A lysine near the end of a helix stands out on this face of the target, a polymerase beta nucleotidyltransferase domain-containing protein from the PVC group: all three heavy-chain CDRs of the starting antibody Fv converged on it. Nothing was tested at the bench, so the structures and all effects on binding are model predictions.

Target: MVKFVTERENEILQGVIKILKKDLAPRRIILFGSRAKGKFQKGSDFDFAVDLKKPDFNIERKIKEKIEAISGLYGVDVVYLKSVDEGFRKIVQKTGKVIYER

Starting Fv, numbered sequentially along each chain: VH: QVQLQQWGAGLLKPSETLSLTCGVYGESVSESLWSWVRQPPGKRLEWIGEIFDNVRINYHPSLKSRVTISLDMSKNQFSLNLTSVTAADTAVYFCARPFNPLEPGPAPWGQGTLVTVSS VL: DIQMTQSPSFVSASVGDRVTITCRASQGVFKNVAWYQQKPGKAPKLVIYAASRLQSGVPSRFSGSGSGTEFTLTISSLQPEDFATYYCQHYLFYWSFGQGTKLEIK

Predicted starting complex, target first:
């Protein structure tokens, strides 16, 4: 399924990448879920994954607030691959799309 | 090492269904993403779609209404069905394991099957 | 759709020459670009992935660079076995291939 990336959607992608790079310094940022699969394109949330453990509550909350400030009506989830179950991690690693790598 | 072998009928009449199978050796079909790609004579490669675990399936929009890709776990195979073929579907068809930048390694392709749609 | 446009379409070159092939994506694809080599009657072979990463078993004379919308494949000293058609490909969201660059012996 081919998915169009609108100018607004690209703005969100770039903005989230910038926030995650600055606050978490991950090696990679992976896009997964409906946006990466193309099955639920319009109005679907953005699902990002980073190859890190979940940060402490205050750091995670601050990141969520920064992301919400730029995402508007789009929902954005951030997943920490070292803090999820093995089955889910495998799915993200096999089907996700790399959108940043340092 | 993972190897791919493909087979299926290579000569079809218009309106028939193209059916190809790819056998996977050296890895379970449930462990990777698998793709079908085609190449019309003298033209660029065209992606058809991909499958992971019979649940995560994506098709090229131009083919979505006619294409089905599926896994057969018991035979360790995956398949391509393309319905209502026309001369525009004449191409060499390849199965492949896409490279995975998150897990670098071999990215094998099948040997290719020429499918000709006659008049 | 994200289109991949290669240039040049055709290169005539001699053994030992340096060859550069370029590929432009119609929209940013980050570093999600691969390069393939294809010889007549054969399946494509992966040469470069992630814009600049050399696939295992590929000679070091092959290199790639680029990010966003502009990408290059370079062969630093052409060998007889390098005469083939080369395709760029993006793999962001789906796969899309360039039209190819045929590299022929002069």
């Amino acid at each position: 399924m081919v998915k169009f990336v609108t100018e607004r959607e690209n703005e969100i992608l770039q903005g989230v990448i910038k926030i995650l790079k600055k606050d978490l310094a991950p090696r990679r940022i992976i896009l997964f879920g409906s946006r990466a699969k193309g099955k639920f394109q319009k109005g679907s949330d953005f699902d990002f994954a980073v190859d890190l453990k979940k940060p402490d509550f205050n750091i995670e909350r601050k990141i969520k607030e920064k992301i919400e400030a730029i995402s508007g009506l789009y929902g954005v989830d951030v997943v920490y691959l070292k803090s999820v179950d093995e089955g889910f991690r495998k799915i993200v690693q096999k089907t996700g799309k790399v959108i940043y790598e340092r | 090492q993972v190897q791919l072998q493909q087979w299926g009928a290579g000569l079809l009449k218009p309106s028939e269904t193209l059916s190809l199978t790819c056998g996977v050796y050296g890895e379970s079909v449930s462990e990777s993403l698998w793709s079908w790609v085609r190449q019309p004579p003298g033209k660029r490669l065209e992606w058809i779609g991909e499958i992971f675990d019979n649940v995560r399936i994506n098709y090229h929009p131009s083919l979505k209404s006619r294409v089905t890709i599926s896994l057969d776990m018991s035979k360790n195979q995956f398949s391509l069905n393309l319905t209502s073929v026309t001369a525009a579907d004449t191409a060499v068809y390849f199965c492949a394991r896409p490279f995975n930048p998150l897990e670098p390694g071999p990215a094998p392709w099948g040997q290719g099957t020429l499918v000709t749609v006659s008049s | 759709d994200i289109q991949m446009t290669q240039s040049p379409s055709f290169v005539s070159a001699s053994v030992g020459d340096r060859v550069t092939i370029t590929c432009r994506a119609s929209q940013g694809v980050f570093k999600n670009v691969a390069w393939y080599q294809q010889k007549p009657g054969k399946a494509p072979k992966l040469v470069i992935y992630a814009a600049s990463r050399l696939q295992s078993g590929v000679p070091s004379r092959f290199s790639g660079s680029g990010s966003g919308t502009e990408f290059t494949l370079t062969i630093s000293s052409l060998q007889p076995e390098d005469f083939a058609t080369y395709y760029c490909q993006h793999y962001l969201f789906y796969w899309s291939f360039g039209q190819g660059t045929k590299l022929e012996i002069k």

That lysine, Lys94, formed a salt bridge with heavy-chain Glu103 and lay against heavy-chain Phe52. Heavy-chain Leu102 rested on the target's Arg28, Ile30, Gln93 and Val98, while the light chain covered the strand from Lys97 to Glu101 and the N-terminal loop. Each step was compared with the reference, the best design up to that point.

The first step combined heavy-chain p.Glu31Leu and p.Leu33Arg with light-chain p.Phe93Gly, and predicted affinity was far lower. The complex could not be modelled with confidence. The mutations removed a salt bridge to the target's Lys90, stripped away a ring lying on Val5 and Leu31, and put a positive charge near Lys94; any of these could have hurt.

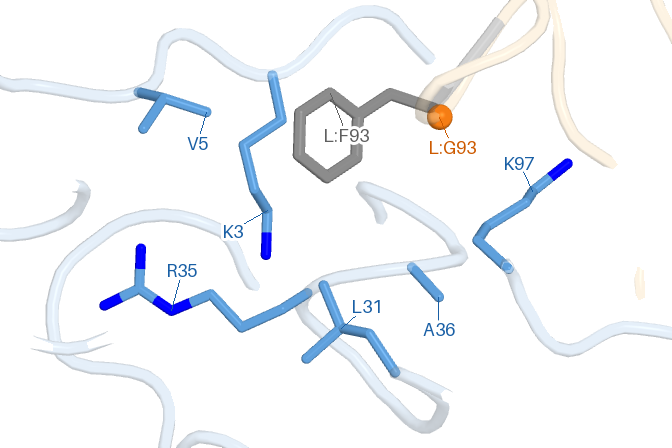
Light-chain p.Phe93Gly, overlaid on the earlier pose near target Val5 and Leu31, with the old side chain gray, the new residue orange and the target blue. Each close-up shows one of several predicted models, with close polar atoms joined by dashes; some don't hold up in repeat predictions, and the text doesn't count them.

With heavy-chain p.Arg56Tyr and light-chain p.Asn32Leu, the modelled interface improved. Arg56 had leaned on the target's Ile91; the tyrosine settled on Thr95, and heavy-chain Val55 took over Ile91. Leu32 exchanged a hydrogen bond to the Val98 backbone for nonpolar contact with Lys97 and Ile99. Shedding a positive charge plausibly suited this lysine-rich surface, although neither mutation was isolated. Both entered the reference.

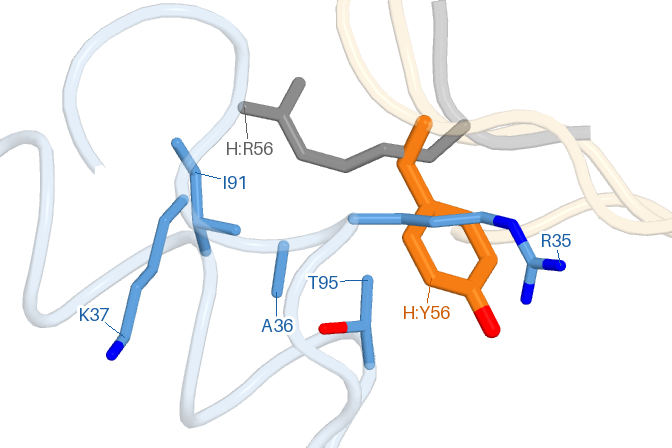
Heavy-chain p.Arg56Tyr beside target Lys37, Ile91 and Thr95.

Heavy-chain p.Val55Pro and p.Asn100Met, together with light-chain p.Leu92Ile, proved inferior by the score. Proline gave up the contact with the target's Ile91, and methionine could not reproduce the hydrogen bond from Asn100 to the Gln93 backbone. Ile92, like the leucine before it, only grazed the target.

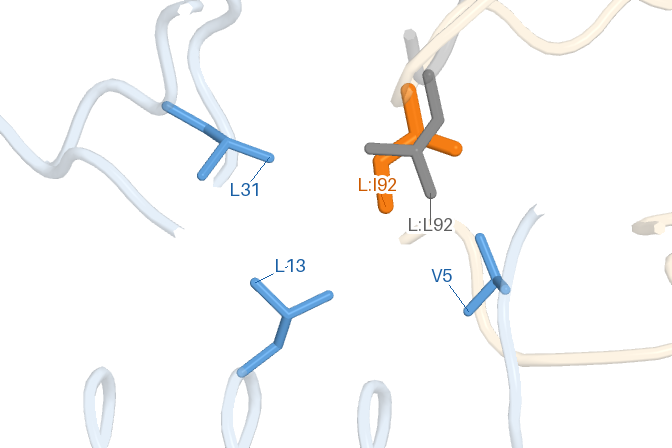
Light-chain p.Leu92Ile near target Val5, Leu13 and Leu31.

The next step made heavy-chain p.Glu50His, p.Tyr56Ile and p.Asn100Ile, and the modelled interface deteriorated. Ile56 still reached the target's Thr95, while His50 lost a faint contact with Lys97. Ile100 lay against Lys94 but again forfeited the bond to Gln93, suggesting that nonpolar contact was a poor substitute there.

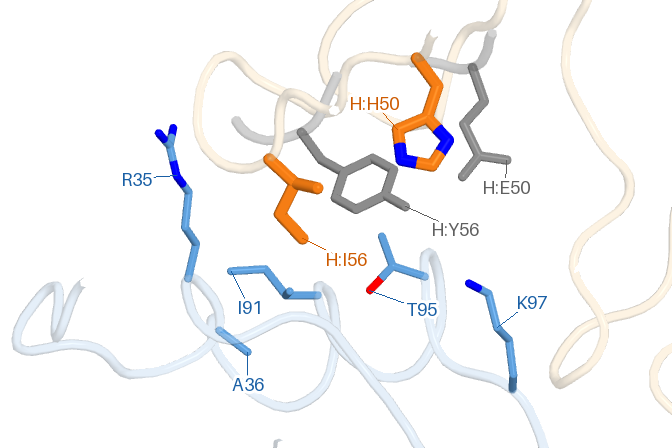
Heavy-chain p.Tyr56Ile and p.Glu50His with target Ile91, Thr95 and Lys97.

For heavy-chain p.Leu33Asp and p.Val55Ile with light-chain p.Tyr94Lys, predicted affinity was much lower. No reliable pose emerged. Val55 had rested on the target's Ile91, whereas Leu33 and Tyr94 had made only glancing contacts, so the old interface offers little explanation for so large a loss.

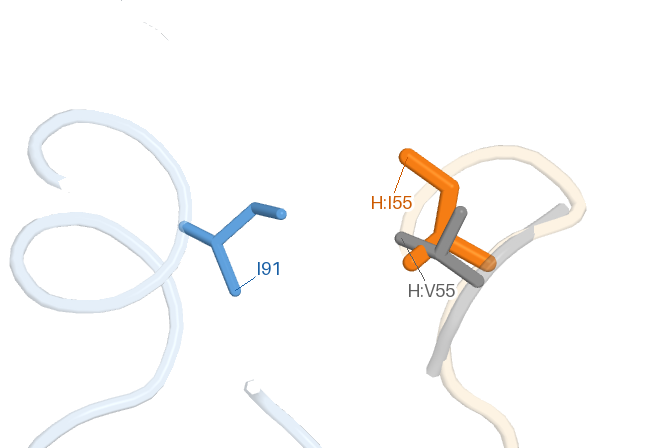
Heavy-chain p.Val55Ile, superimposed on the earlier pose beside target Ile91.

Heavy-chain p.Tyr56Arg and p.Glu103Asp plus light-chain p.Val33Leu left the score essentially unchanged. The restored arginine returned to the target's Ile91, and heavy-chain Val55 lost its contact there. The shorter aspartate kept the Lys94 salt bridge, and light-chain position 33 stayed out of the interface. Tyr56 was apparently dispensable in this combination, but the reference was retained.

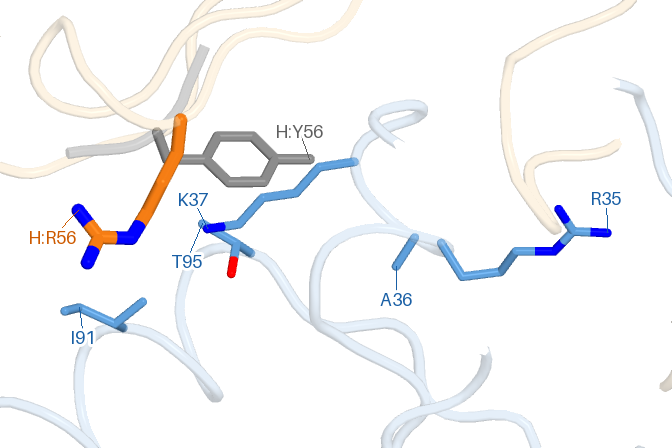
Heavy-chain p.Tyr56Arg near target Lys37, Ile91 and Thr95.

When heavy-chain p.Asn100Ser accompanied light-chain p.Gln27Val and p.Phe93Glu, the result was inferior by the score. Serine, though polar, was probably too short to reach the target's Gln93. Val27 still touched Val5 but lost the hydrogen bond to its backbone. Glu93 shifted to Phe4, leaving the hydrophobic Val5 and Leu31 that the ring had covered.

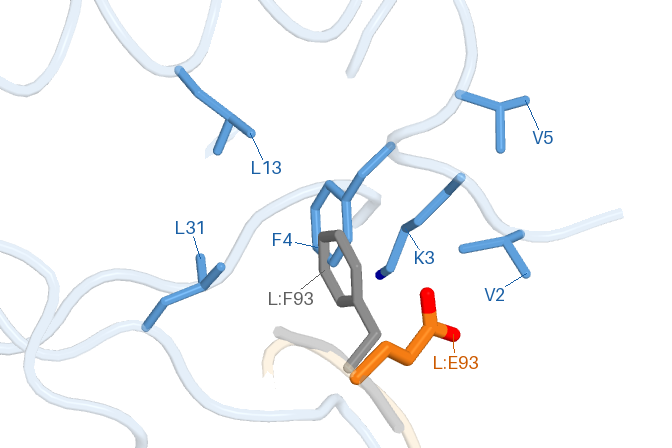
Light-chain p.Phe93Glu among target Phe4, Val5 and Leu31.

Heavy-chain p.Leu33Phe and p.Leu102Glu made the modelled interface deteriorate sharply. Phe33 gained contact with the target's Thr95, and Glu102 paired with Arg28, but the leucine's packing on Ile30, Gln93 and Val98 disappeared. The heavy chain also lost its hold on Lys90, Ile91 and the Gln93 backbone. A new salt bridge seemingly could not pay for a vacated nonpolar patch.

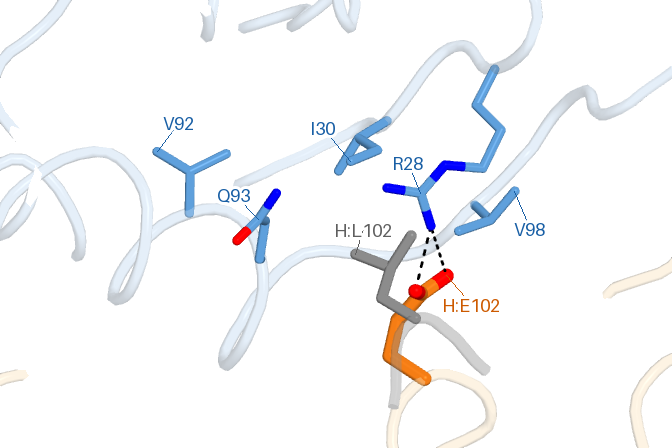
Heavy-chain p.Leu102Glu with target Arg28, Ile30, Gln93 and Val98.

Predicted affinity was higher for heavy-chain p.Glu103Asp with light-chain p.Tyr91His. Aspartate again held the salt bridge to the target's Lys94. Where Tyr91 had only brushed Lys97, His91 made a backbone hydrogen bond with it, perhaps because the smaller ring let the loop approach. Light-chain Gln27 lost its bond to Val5 and Phe93 left Leu31, yet the pair became part of the reference.

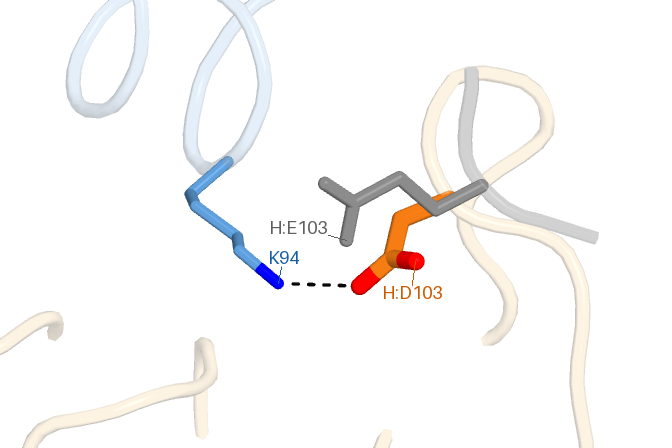
Heavy-chain p.Glu103Asp beside target Lys94.

The step pairing heavy-chain p.Tyr56His with light-chain p.Arg53Tyr was about level by the score. His56 kept the target's Thr95 and added Lys37, while Tyr53 made no lasting contact. Arg53 had been attracted to the target's Glu101 but also sat close to Arg28, so its removal may have cancelled a benefit and a penalty together. The reference stood.

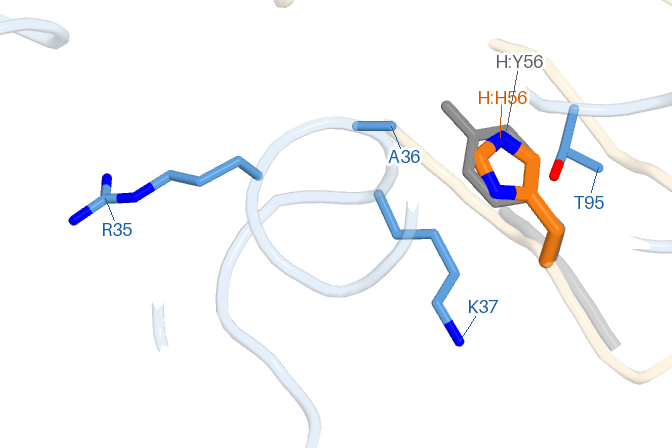
Heavy-chain p.Tyr56His near target Lys37 and Thr95.

After heavy-chain p.Phe52Ala and light-chain p.Leu32His, predicted affinity was far lower. The phenylalanine had spanned the target's Ile91, Lys94 and Thr95, a surface that a methyl group could hardly cover, and heavy-chain Glu31 and Val55 lost their contacts with the same helix. His32 gained a hydrogen bond to the Val98 backbone, which makes the missing ring the likelier cause.

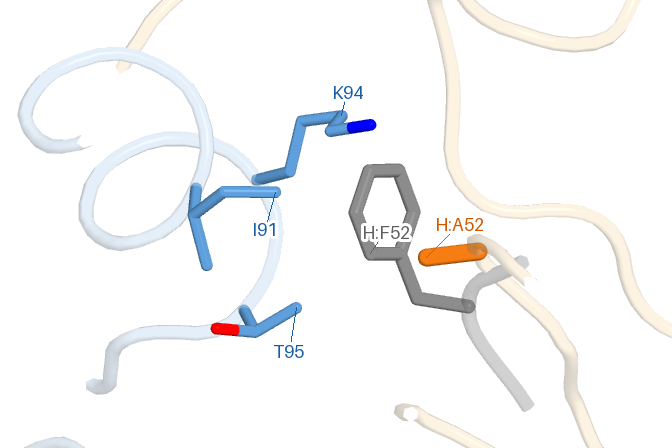
Heavy-chain p.Phe52Ala facing target Ile91, Lys94 and Thr95.

Heavy-chain p.Pro98Val and p.Pro101Glu with light-chain p.Leu32Asn were superior by the score. The restored Asn32 recovered its bond to the target's Val98 backbone. Heavy-chain Val98 made no steady contact, and the new glutamate lay on the target's Val98, though close to the like charge of the target's Glu101. Heavy-chain Asn100 now bonded to the backbones of Lys94 and Gly96 as well as Gln93, possibly because removing two prolines let CDR-H3 adjust. All three mutations were carried forward.

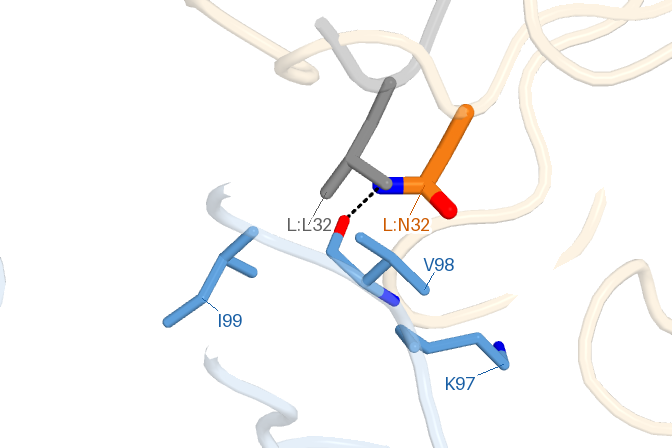
Light-chain p.Leu32Asn alongside target Lys97, Val98 and Ile99.

With heavy-chain p.Tyr56Phe and p.Leu102Phe and light-chain p.Phe93His, the modelled interface deteriorated greatly. Phe56 kept the tyrosine's contacts. Phe102 kept most of the leucine's, but its bulk may have displaced the loop, since heavy-chain Asn100 lost its bonds to the target's Gln93 and Gly96. His93 traded packing on Val5, Leu31, Arg35 and Gly38 for a hydrogen bond to the Arg35 backbone.

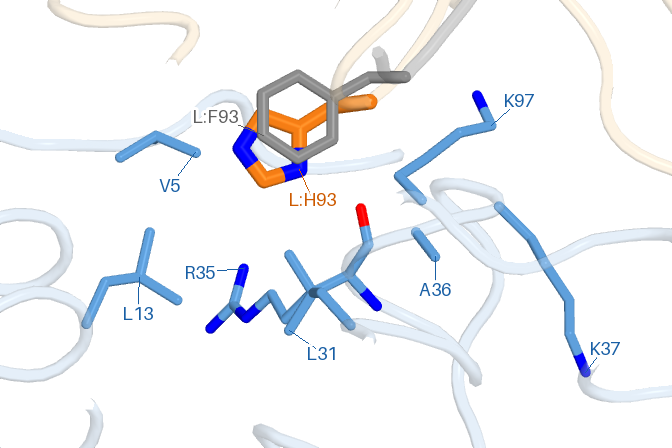
Light-chain p.Phe93His with target Val5, Leu31 and Arg35.

Heavy-chain p.Leu33Tyr with light-chain p.Asn32Ser was markedly inferior by the score. The model found no trustworthy pose. Serine may have been too short to reach the target's Val98 backbone, but leucine had been tolerated there without that bond. Suspicion therefore falls on heavy-chain Leu33, which only skimmed Lys94 but may help to support the surrounding loops.

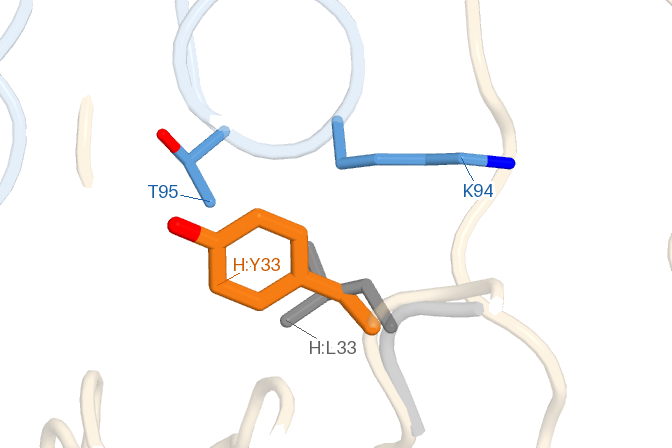
Heavy-chain p.Leu33Tyr, placed on the earlier pose near target Lys94 and Thr95.

For heavy-chain p.Ser32Thr and p.Phe52Val with light-chain p.Leu92Val, predicted affinity was much lower. Val52 scarcely reached the helix where the ring had covered the target's Lys90, Ile91 and Lys94. Val92 lost the leucine's packing and backbone hydrogen bond with Lys97, and Thr32 drew away from Lys94. Shortening two contacting side chains probably loosened both chains at once.

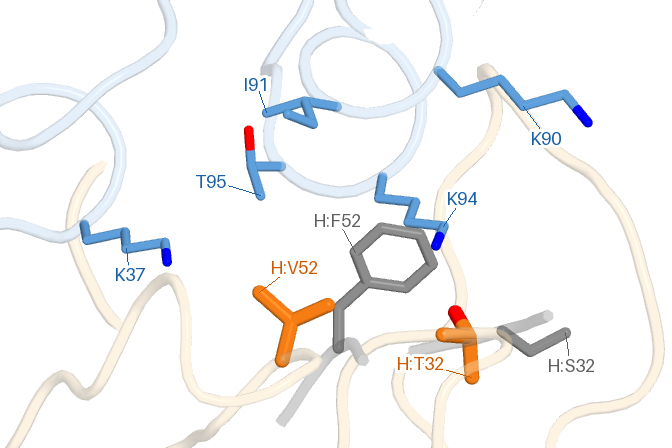
Heavy-chain p.Phe52Val and p.Ser32Thr near target Lys90, Ile91, Lys94 and Thr95.

The best design came from the twelfth step and was far superior to the start by the score, with a moderately confident predicted interface. It carried heavy-chain p.Arg56Tyr, p.Pro98Val, p.Pro101Glu and p.Glu103Asp and light-chain p.Tyr91His, with light-chain position 32 back at asparagine.

Final Fv: VH: QVQLQQWGAGLLKPSETLSLTCGVYGESVSESLWSWVRQPPGKRLEWIGEIFDNVYINYHPSLKSRVTISLDMSKNQFSLNLTSVTAADTAVYFCARVFNELDPGPAPWGQGTLVTVSS VL: DIQMTQSPSFVSASVGDRVTITCRASQGVFKNVAWYQQKPGKAPKLVIYAASRLQSGVPSRFSGSGSGTEFTLTISSLQPEDFATYYCQHHLFYWSFGQGTKLEIK

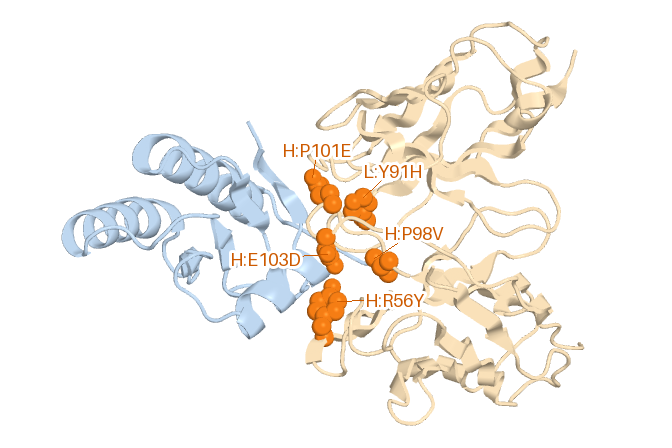
The final complex, with the target pale blue, the binder pale orange and side chains that differ from the start as orange spheres.

Because mutations always came in groups, preferences at single positions remain inferences. Around the target's Lys94, the predictions favor an aromatic ring at heavy-chain 52, an acid at 103 and an asparagine at 100 to bond with the exposed backbone. The patch around Ile30 and Val98 suits leucine at heavy-chain 102. In the light chain, they favor phenylalanine at 93 over the target's Val5 and Leu31, histidine at 91 and leucine at 92 against Lys97, and asparagine or leucine at 32 along the strand. Heavy-chain 56 appears more forgiving. They argue against shrinking heavy-chain Phe52, charging or enlarging Leu102, putting polar residues or glycine at light-chain 93, and replacing heavy-chain Asn100 or Leu33, the latter despite how little of the target it touches.